Q: How does a small helical protein grip a mostly helical surface where nonpolar side chains lie among charged ones? The target is a GntR family transcriptional regulator from Mesorhizobium.

Target: MGSPATIRSTGAEGITRLVSEESLSMEGPKTIKAPSLERSDLEEITNIRVNLEGWAAQLAAGNASTSFIRELEQHHLVYCAHRRARDSKAKMVANAKFHFTLYAQSKTPRLLAIIDNLWVTIGPTLGLLANRGFDDNDGERFHEAAIAALKERNAAAVQAAIVNDILTARLKILQILKPE

Starting minibinder: MTKEQLLAWAGLESMEDDLDRLEEAFAALSPEQRSSLAGQKIMGEAKHNIMLVVMKYGLSADEDTPEEDREKAEREVREIMERAIERLRELRRQ

Predicted structure:
Amino acid sequence: MGSPATIRSTGAEGITRLVSEESLSMEGPKTIKAPSLERSDLEEITNIRVNLEGWAAQLAAGNASTSFIRELEQHHLVYCAHRRARDSKAKMVANAKFHFTLYAQSKTPRLLAIIDNLWVTIGPTLGLLANRGFDDNDGERFHEAAIAALKERNAAAVQAAIVNDILTARLKILQILKPE
Amino acid sequence: MTKEQLLAWAGLESMEDDLDRLEEAFAALSPEQRSSLAGQKIMGEAKHNIMLVVMKYGLSADEDTPEEDREKAEREVREIMERAIERLRELRRQ
């Protein structure tokens, strides 16, 4: 009988590593298996994401500067170029860079660390799922809405753009996981 | 997800020795430095950048990746870990 797959943590989570056992005691050769992402995990994690990332986006609007907005626009342009080239992997990396550039402007390092852990948990899986089947321009639309809202200093609209981006992506991923 | 779990998810278990070296460098910090924002930031940024490499090459333990791409990904992950080790050693000297 093994411990949960998360029991061997890095040194950043050193206490977790000391007190946890990886799928220890499971039969046969034991390797650490990558966590599978269940539908309920996706829903829970994205509910947390909309709250925390929405908050970071709202705070970022209060700190927005011309140079920050230009940097964000550059990540968005890279995202769009990769989408048009149908390079889903590079598109997803550019998307991550867009989001984390935005959230870093919140100037809340502990919030950013929490958000980062959520992305590490689901981001690679979402990348693989996106590679398998869908390309749409919702991400472009939500990036553009966020940028427009930043230029207007409309913190609520920045928050809404990010929340809608996350929820729309979740809806599409859920359709892929259960295609009926 | 921990760094170890991310590497396993990506099929990068071959990099266990590199991860051990990174973790040893972190463990060599004082308890105060390990819990500090500076120490946590170094380790968190390493994990974030590894995630980006995993996404860049589409790595997964359950999928075949061209050998050339896997070798590039391993080199990039090693570079990330080596940079983090150097930053941890610099922090320890403070």

A: It has to cover nonpolar patches while offering partners to any polar groups it buries. All structures and binding effects discussed here are predicted, not measured. Mutated residues are always the binder's, and the partners they touch are the target's.

Q: What about leucines in place of Glu23 and Phe26, both lacking steady contacts, and arginine in place of Lys47, which hydrogen-bonds to Asn117 and touches Val120?

A: Predicted binding is greatly reduced. Arg47 keeps both partners, but the binder shifts and its Trp9 leaves target Ala34 and Thr125. No single mutation can be blamed.

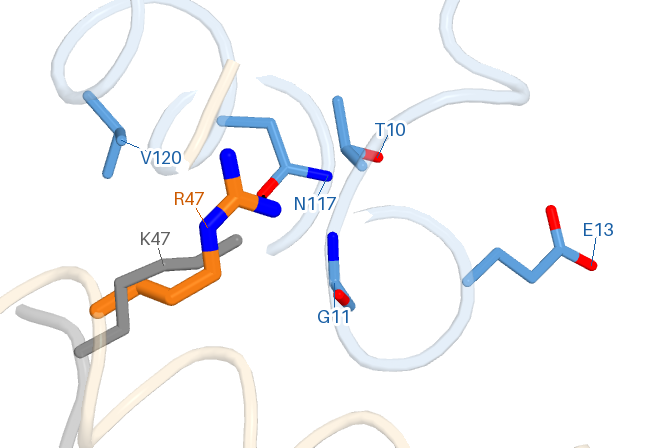
Arginine (orange) replaces Lys47 (gray), with target residues including Asn117 and Val120 in blue. Here and below, any dashes link polar atoms that lie close in one sampled model; the description keeps to bonds found in a majority of the models.

Q: And threonine in place of Glu23, lysine in place of Val54, which rests on Pro124, and leucine in place of Tyr57, which grazes Lys89?

A: This is expected to hurt badly. No reliable pose emerges, so a penalty for placing charge against nonpolar Pro124 is only a guess.

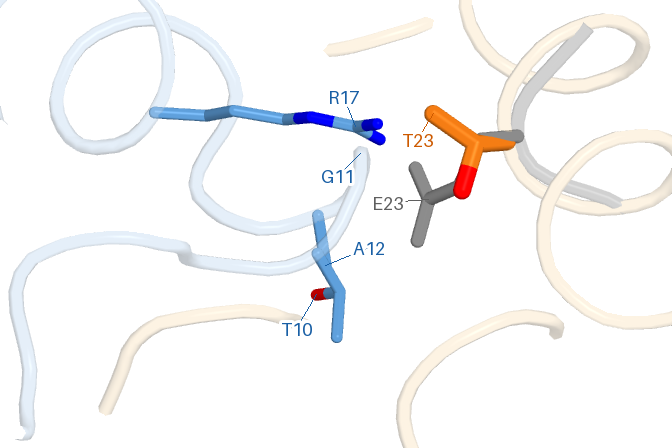
Threonine replaces Glu23, overlaid on the earlier pose near target Thr10 and Arg17.

Q: In helix 1, Gln5 brushes Ile32, while Trp9 covers Ala34, Pro124, Thr125 and Leu128. What if they become alanine and tyrosine, with arginine in place of Lys47?

A: The mutant is computed to be very unfavorable. Tyr9 reaches Pro35 and Pro124 in a shifted pose. Ring size alone is a doubtful explanation.

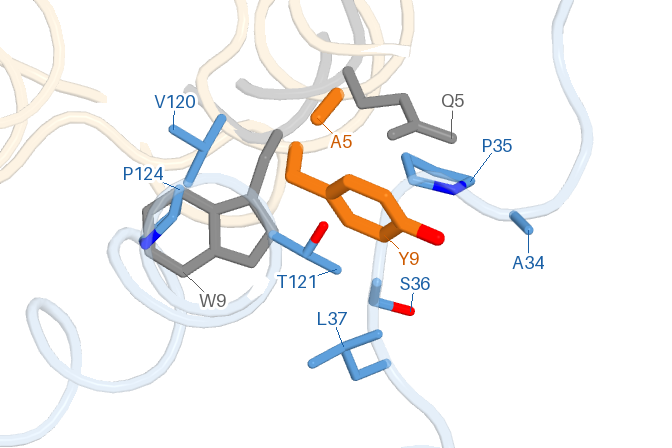
Tyrosine replaces Trp9 and alanine replaces Gln5, overlaid on the new pose near target Pro35 and Pro124.

Q: How about valines in place of Met1, which contacts Pro35, Val120 and Thr121, and Leu6, which skims Val120 and Pro124?

A: They are predicted to destabilize the complex greatly. Both barely reach the target, and binder Trp9 loses Thr125 and Leu128. The shorter side chains may loosen this end.

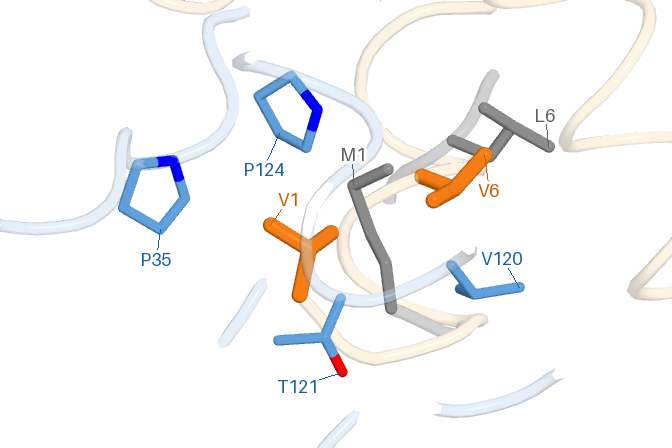
Valines replace Met1 and Leu6 near target Pro35, Val120 and Thr121.

Q: What of glutamate in place of Thr2 and leucine in place of Gly58, loop residues that lightly touch Ser9 and Leu128, respectively?

A: They are predicted to impair binding severely. The binder sits differently, and neither new residue finds a steady partner. The loop may need glycine's flexibility.

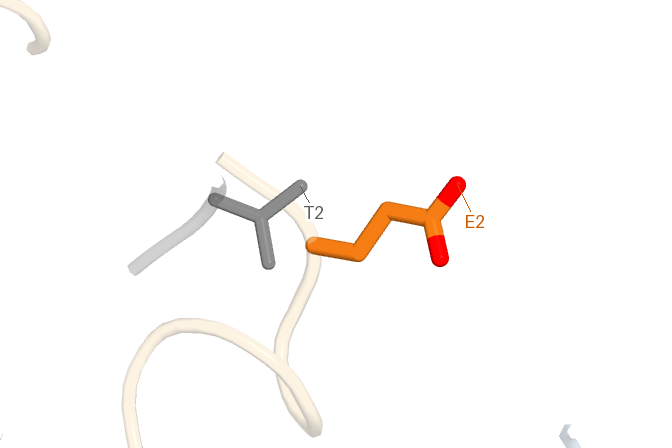
Glutamate replaces Thr2, with the old binder overlaid on the new pose.

Q: Suppose lysine replaces Glu4, which grazes Ile32, phenylalanine replaces the unengaged Glu16, and arginine replaces His48, which meets Phe100 and hydrogen-bonds to Asp116?

A: Predicted binding is improved, and this becomes the baseline. From helix 4, Arg48 keeps Phe100 and forms a salt bridge with Asp116. Lys4 and Phe16 lack steady partners, so the charge pairing is the likeliest cause, though it is not isolated.

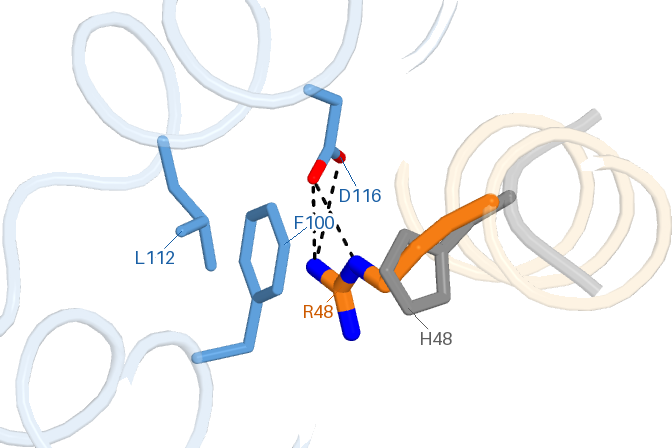
Arginine replaces His48 near target Phe100 and Asp116.

Q: On that baseline, Met1 touches Ala34 and Val120, and Trp9 touches Ala34, Pro124 and Leu128. What if they become histidine and serine, with valine in place of Arg48?

A: That is expected to hurt greatly. His1 and Ser9 disengage, while Val48 keeps its neighbors without the salt bridge. Lost packing and lost charge probably both matter.

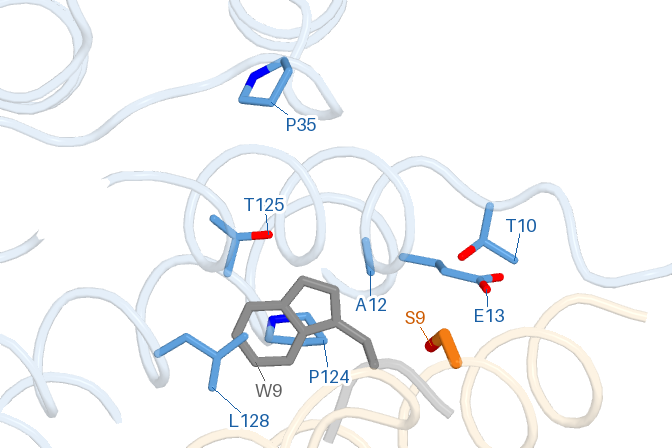
Serine replaces Trp9 near target Pro124 and Leu128.

Q: And isoleucine in place of Tyr57, beside Lys89, with aspartate in place of Ser60, which lies against Leu128?

A: The pair is computed to be strongly unfavorable. Ile57 has no steady partner, and Asp60 forms a salt bridge with Lys89 in a different pose, apparently poor compensation for the original fit.

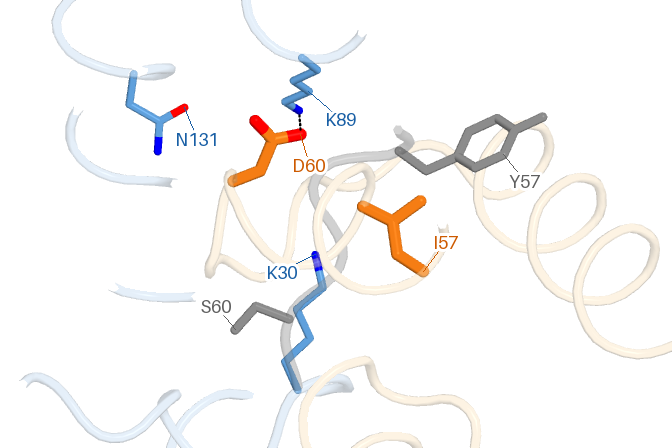
Aspartate replaces Ser60 and isoleucine replaces Tyr57, overlaid on the new pose near target Lys89 and Asn131.

Q: What about phenylalanine in place of Trp9, on Ala34, Pro124 and Leu128, and arginine in place of Lys72, which has no steady contact?

A: Predicted binding is essentially unchanged, and the baseline stays. Phe9 loses Leu128 but holds Ala34 and Pro124, suggesting that its smaller nonpolar ring covers enough.

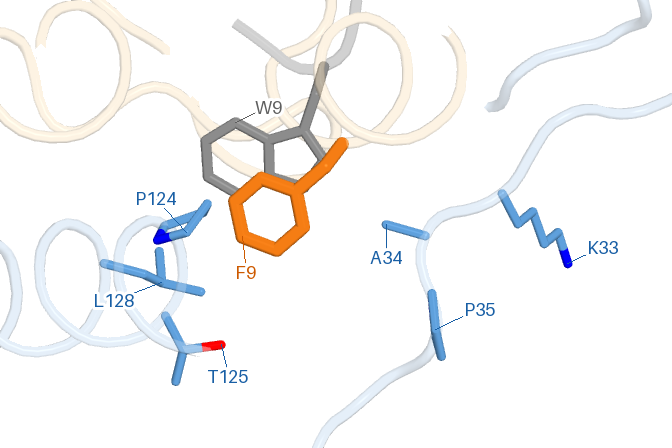
Phenylalanine replaces Trp9 near target Ala34, Pro124 and Leu128.

Q: And tyrosine in place of Lys47, partner of Asn117 and Val120, with aspartate in place of Lys56, which skims Lys89 and Val93?

A: The complex is predicted to be much less stable. Asp56 meets Lys89, but Tyr47 loses both partners and binder Met51 slips off Pro124. Lys47 may help align helix 4.

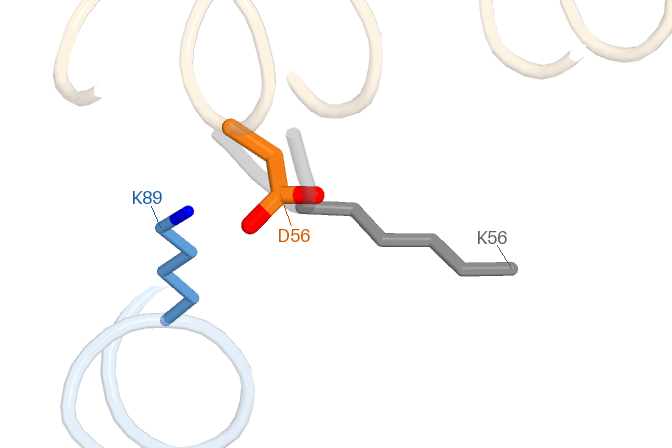
Aspartate replaces Lys56, overlaid on the new pose beside target Lys89.

Q: Leu37 lies against Pro109 and Arg110. What does phenylalanine do there, with leucine in place of Tyr57?

A: Predicted binding falls sharply. Phe37 keeps only Pro109, Leu57 still grazes Lys89, and binder Met51 leaves Pro124. Every mutant lacking Tyr57 fares badly, so its loss may contribute despite its slight contact.

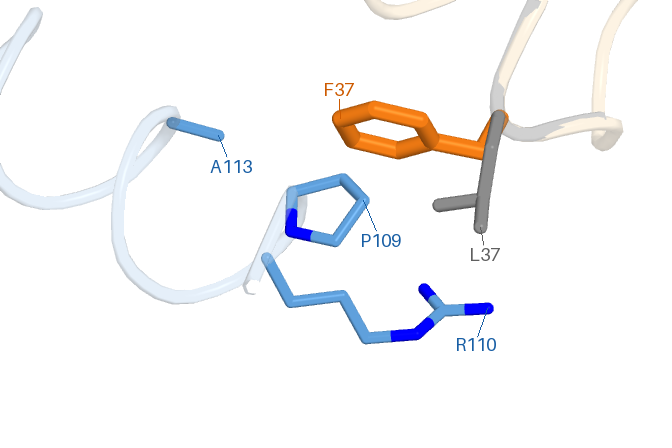
Phenylalanine replaces Leu37, overlaid on the new pose near target Pro109 and Arg110.

Q: What if Leu37 becomes glutamate instead, with glutamine in place of Arg48, the partner of Asp116?

A: This is expected to hurt. Glu37 hardly reaches Pro109, and Gln48 keeps Phe100 but offers Asp116 a neutral hydrogen bond, plausibly a poorer match than a salt bridge.

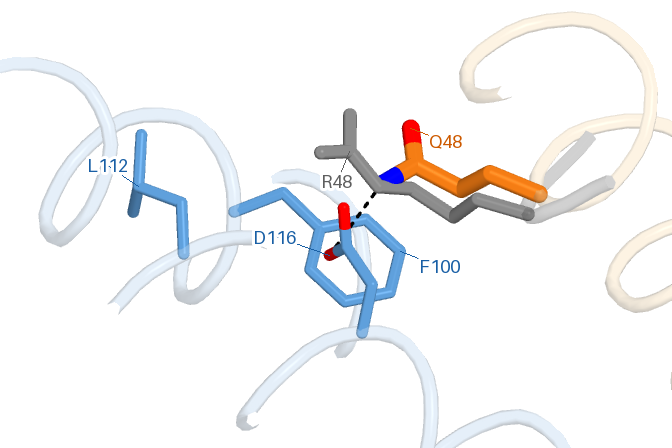
Glutamine replaces Arg48 near target Phe100 and Asp116.

Q: Also in helix 4, how about arginine in place of Gly44, which just reaches Asp116, and leucine in place of the unengaged Glu45?

A: These are predicted to improve binding, and both join the baseline. Arg44 lies against Ala113 and forms a salt bridge with Asp116, one helical turn from binder Arg48. That probably explains the gain, although Leu45, without a steady partner, could help indirectly.

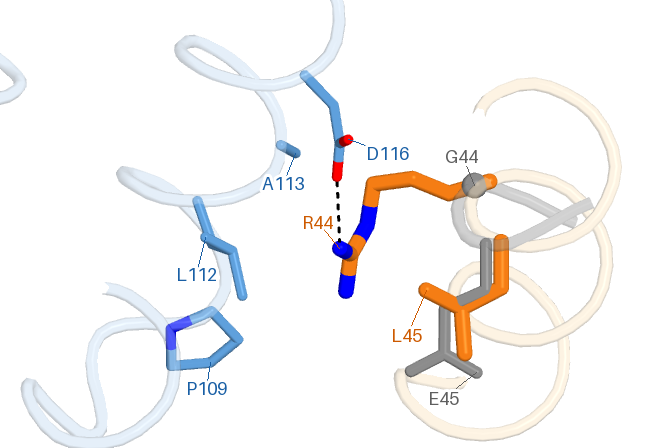
Arginine replaces Gly44 and leucine replaces Glu45 near target Ala113 and Asp116.

Q: In the loop after helix 4, Asp62 brushes Lys33, while Glu63 touches Leu128, hydrogen-bonds to Asn131 and pairs with Arg132. What if they become phenylalanine and leucine, with tyrosine in place of Arg44?

A: The combination is computed to be highly unfavorable. Phe62 gains packing from Ile32 through Ala34, but Tyr44 and Leu63 cannot form salt bridges. Added nonpolar contact apparently fails to replace them.

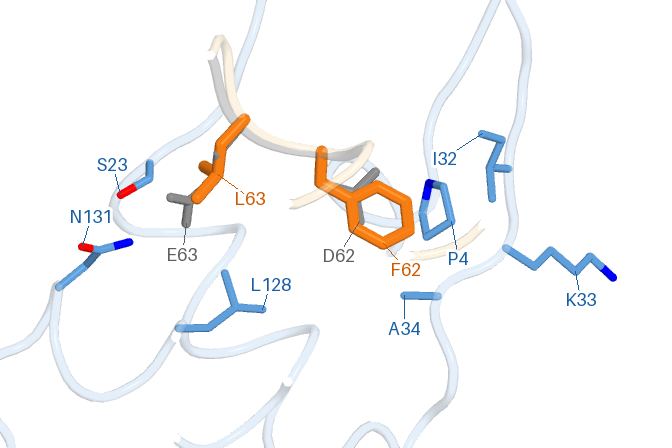
Phenylalanine replaces Asp62 and leucine replaces Glu63, overlaid on the new pose near target Lys33 and Leu128.

Q: Among the salt-bridging residues, what about glutamine in place of Arg44 and lysines in place of Arg48 and Glu63?

A: Predicted binding is reduced. Lys48 still pairs with Asp116, but Gln44 keeps only Ala113 and Lys63 only Leu128. The lost bridges, and perhaps repulsion from target Arg132, could account for it.

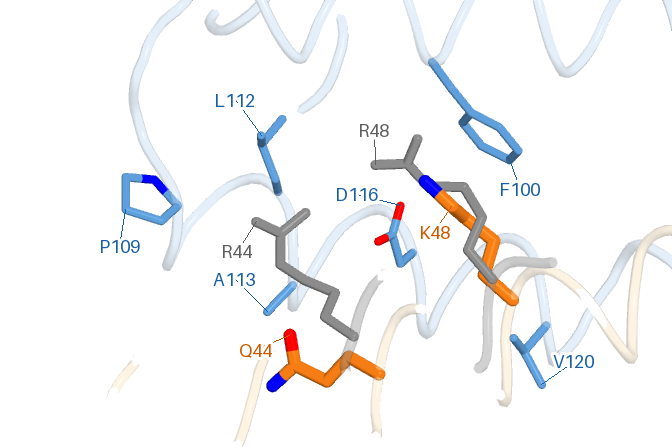
Lysine replaces Arg48 and glutamine replaces Arg44 near target Ala113 and Asp116.

Q: And tyrosine in place of Glu13 and histidine in place of Phe16, both unengaged in helix 2, with arginine in place of Leu37, on Pro109?

A: They are predicted to impair binding. Tyr13 reaches Gly28, His16 reaches Ser25 and Arg37 keeps Pro109, but binder Glu63 loses Leu128 and Asn131, which may outweigh the additions.

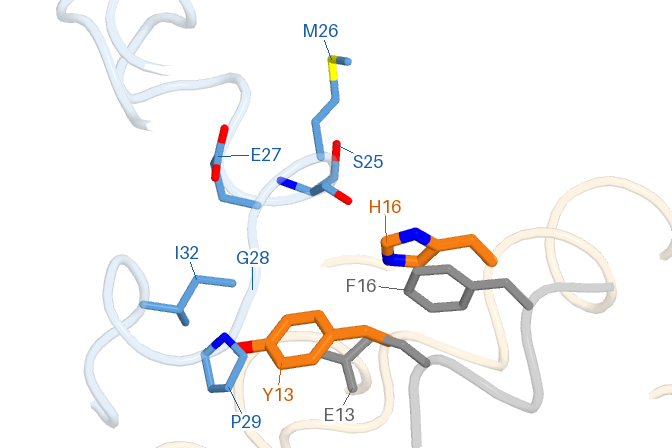
Tyrosine replaces Glu13 and histidine replaces Phe16 near target Ser25 and Gly28.

Q: What about arginine in place of Trp9, now on Ala34, Pro124 and Thr125, and tryptophan in place of Arg48, on Phe100 and Asp116?

A: The swap is predicted to destabilize the complex. Arg9 hydrogen-bonds to Thr125 and the Thr121 backbone, and Trp48 adds Ala96 and Trp119. These gains seemingly fall short of the ring packing and salt bridge given up.

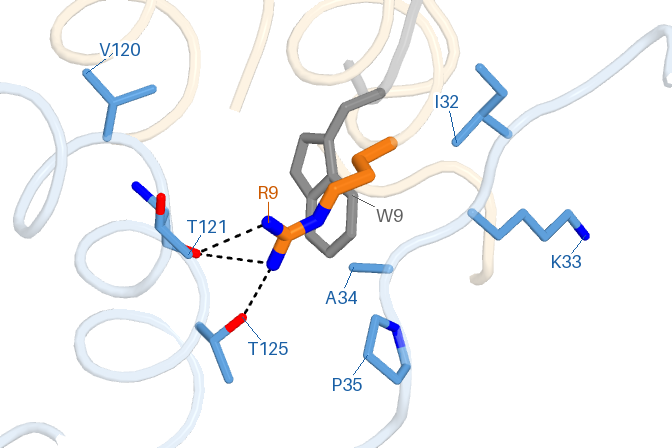
Arginine replaces Trp9 near target Thr121 and Thr125.

Q: And tryptophan in place of Leu52, which touches Lys97, with aspartate in place of Glu63, partner of Leu128, Asn131 and Arg132?

A: That is expected to hurt severely. Trp52 adds Ala96 and Phe100, but Asp63 merely grazes Leu128. Aspartate keeps the charge yet seems too short for the polar partners, though tryptophan's bulk may also cost something.

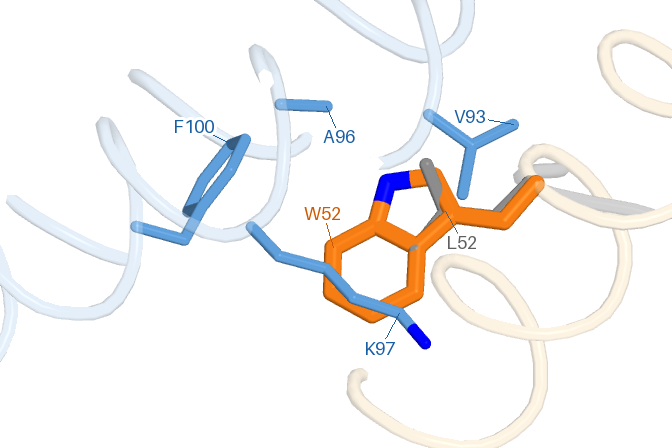
Tryptophan replaces Leu52 near target Ala96, Lys97 and Phe100.

Q: Which design comes out best overall?

A: The baseline carrying Lys4, Phe16, Arg44, Leu45 and Arg48, whose predicted binding is far better than the starting design's.

Final design: MTKKQLLAWAGLESMFDDLDRLEEAFAALSPEQRSSLAGQKIMRLAKRNIMLVVMKYGLSADEDTPEEDREKAEREVREIMERAIERLRELRRQ

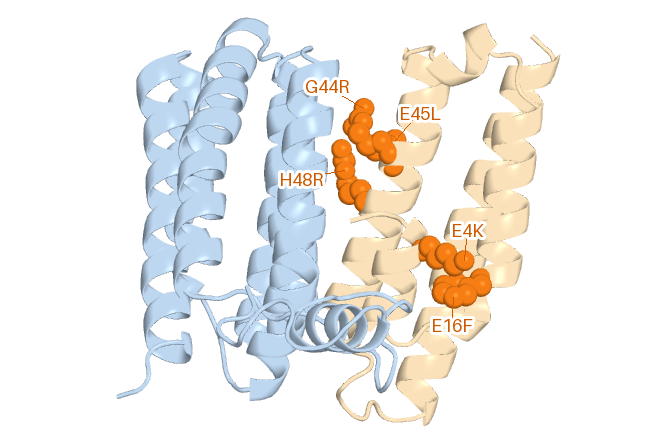
The final complex shows the target in pale blue, the binder in pale orange and the changed side chains as orange spheres.

Q: So what does this target want from a binder?

A: The predictions favor a helix presenting arginines at 44 and 48 to target Asp116, with their long side chains against Ala113 and Phe100. Alongside, binder Lys47 and the nonpolar Met51, Val54 and Met55 cover the target around Val120, Gly123 and Pro124, while binder Leu37 meets Pro109. They also favor tryptophan or phenylalanine at binder position 9, against Ala34 and Pro124, and glutamate at 63, long enough to reach Asn131 and Arg132.

They disfavor trading salt bridges for bulk, putting small or charged residues at 9, and disturbing binder Met1 or the stretch from Tyr57 to Ser60. Since every mutant combines mutations, these preferences remain inferences.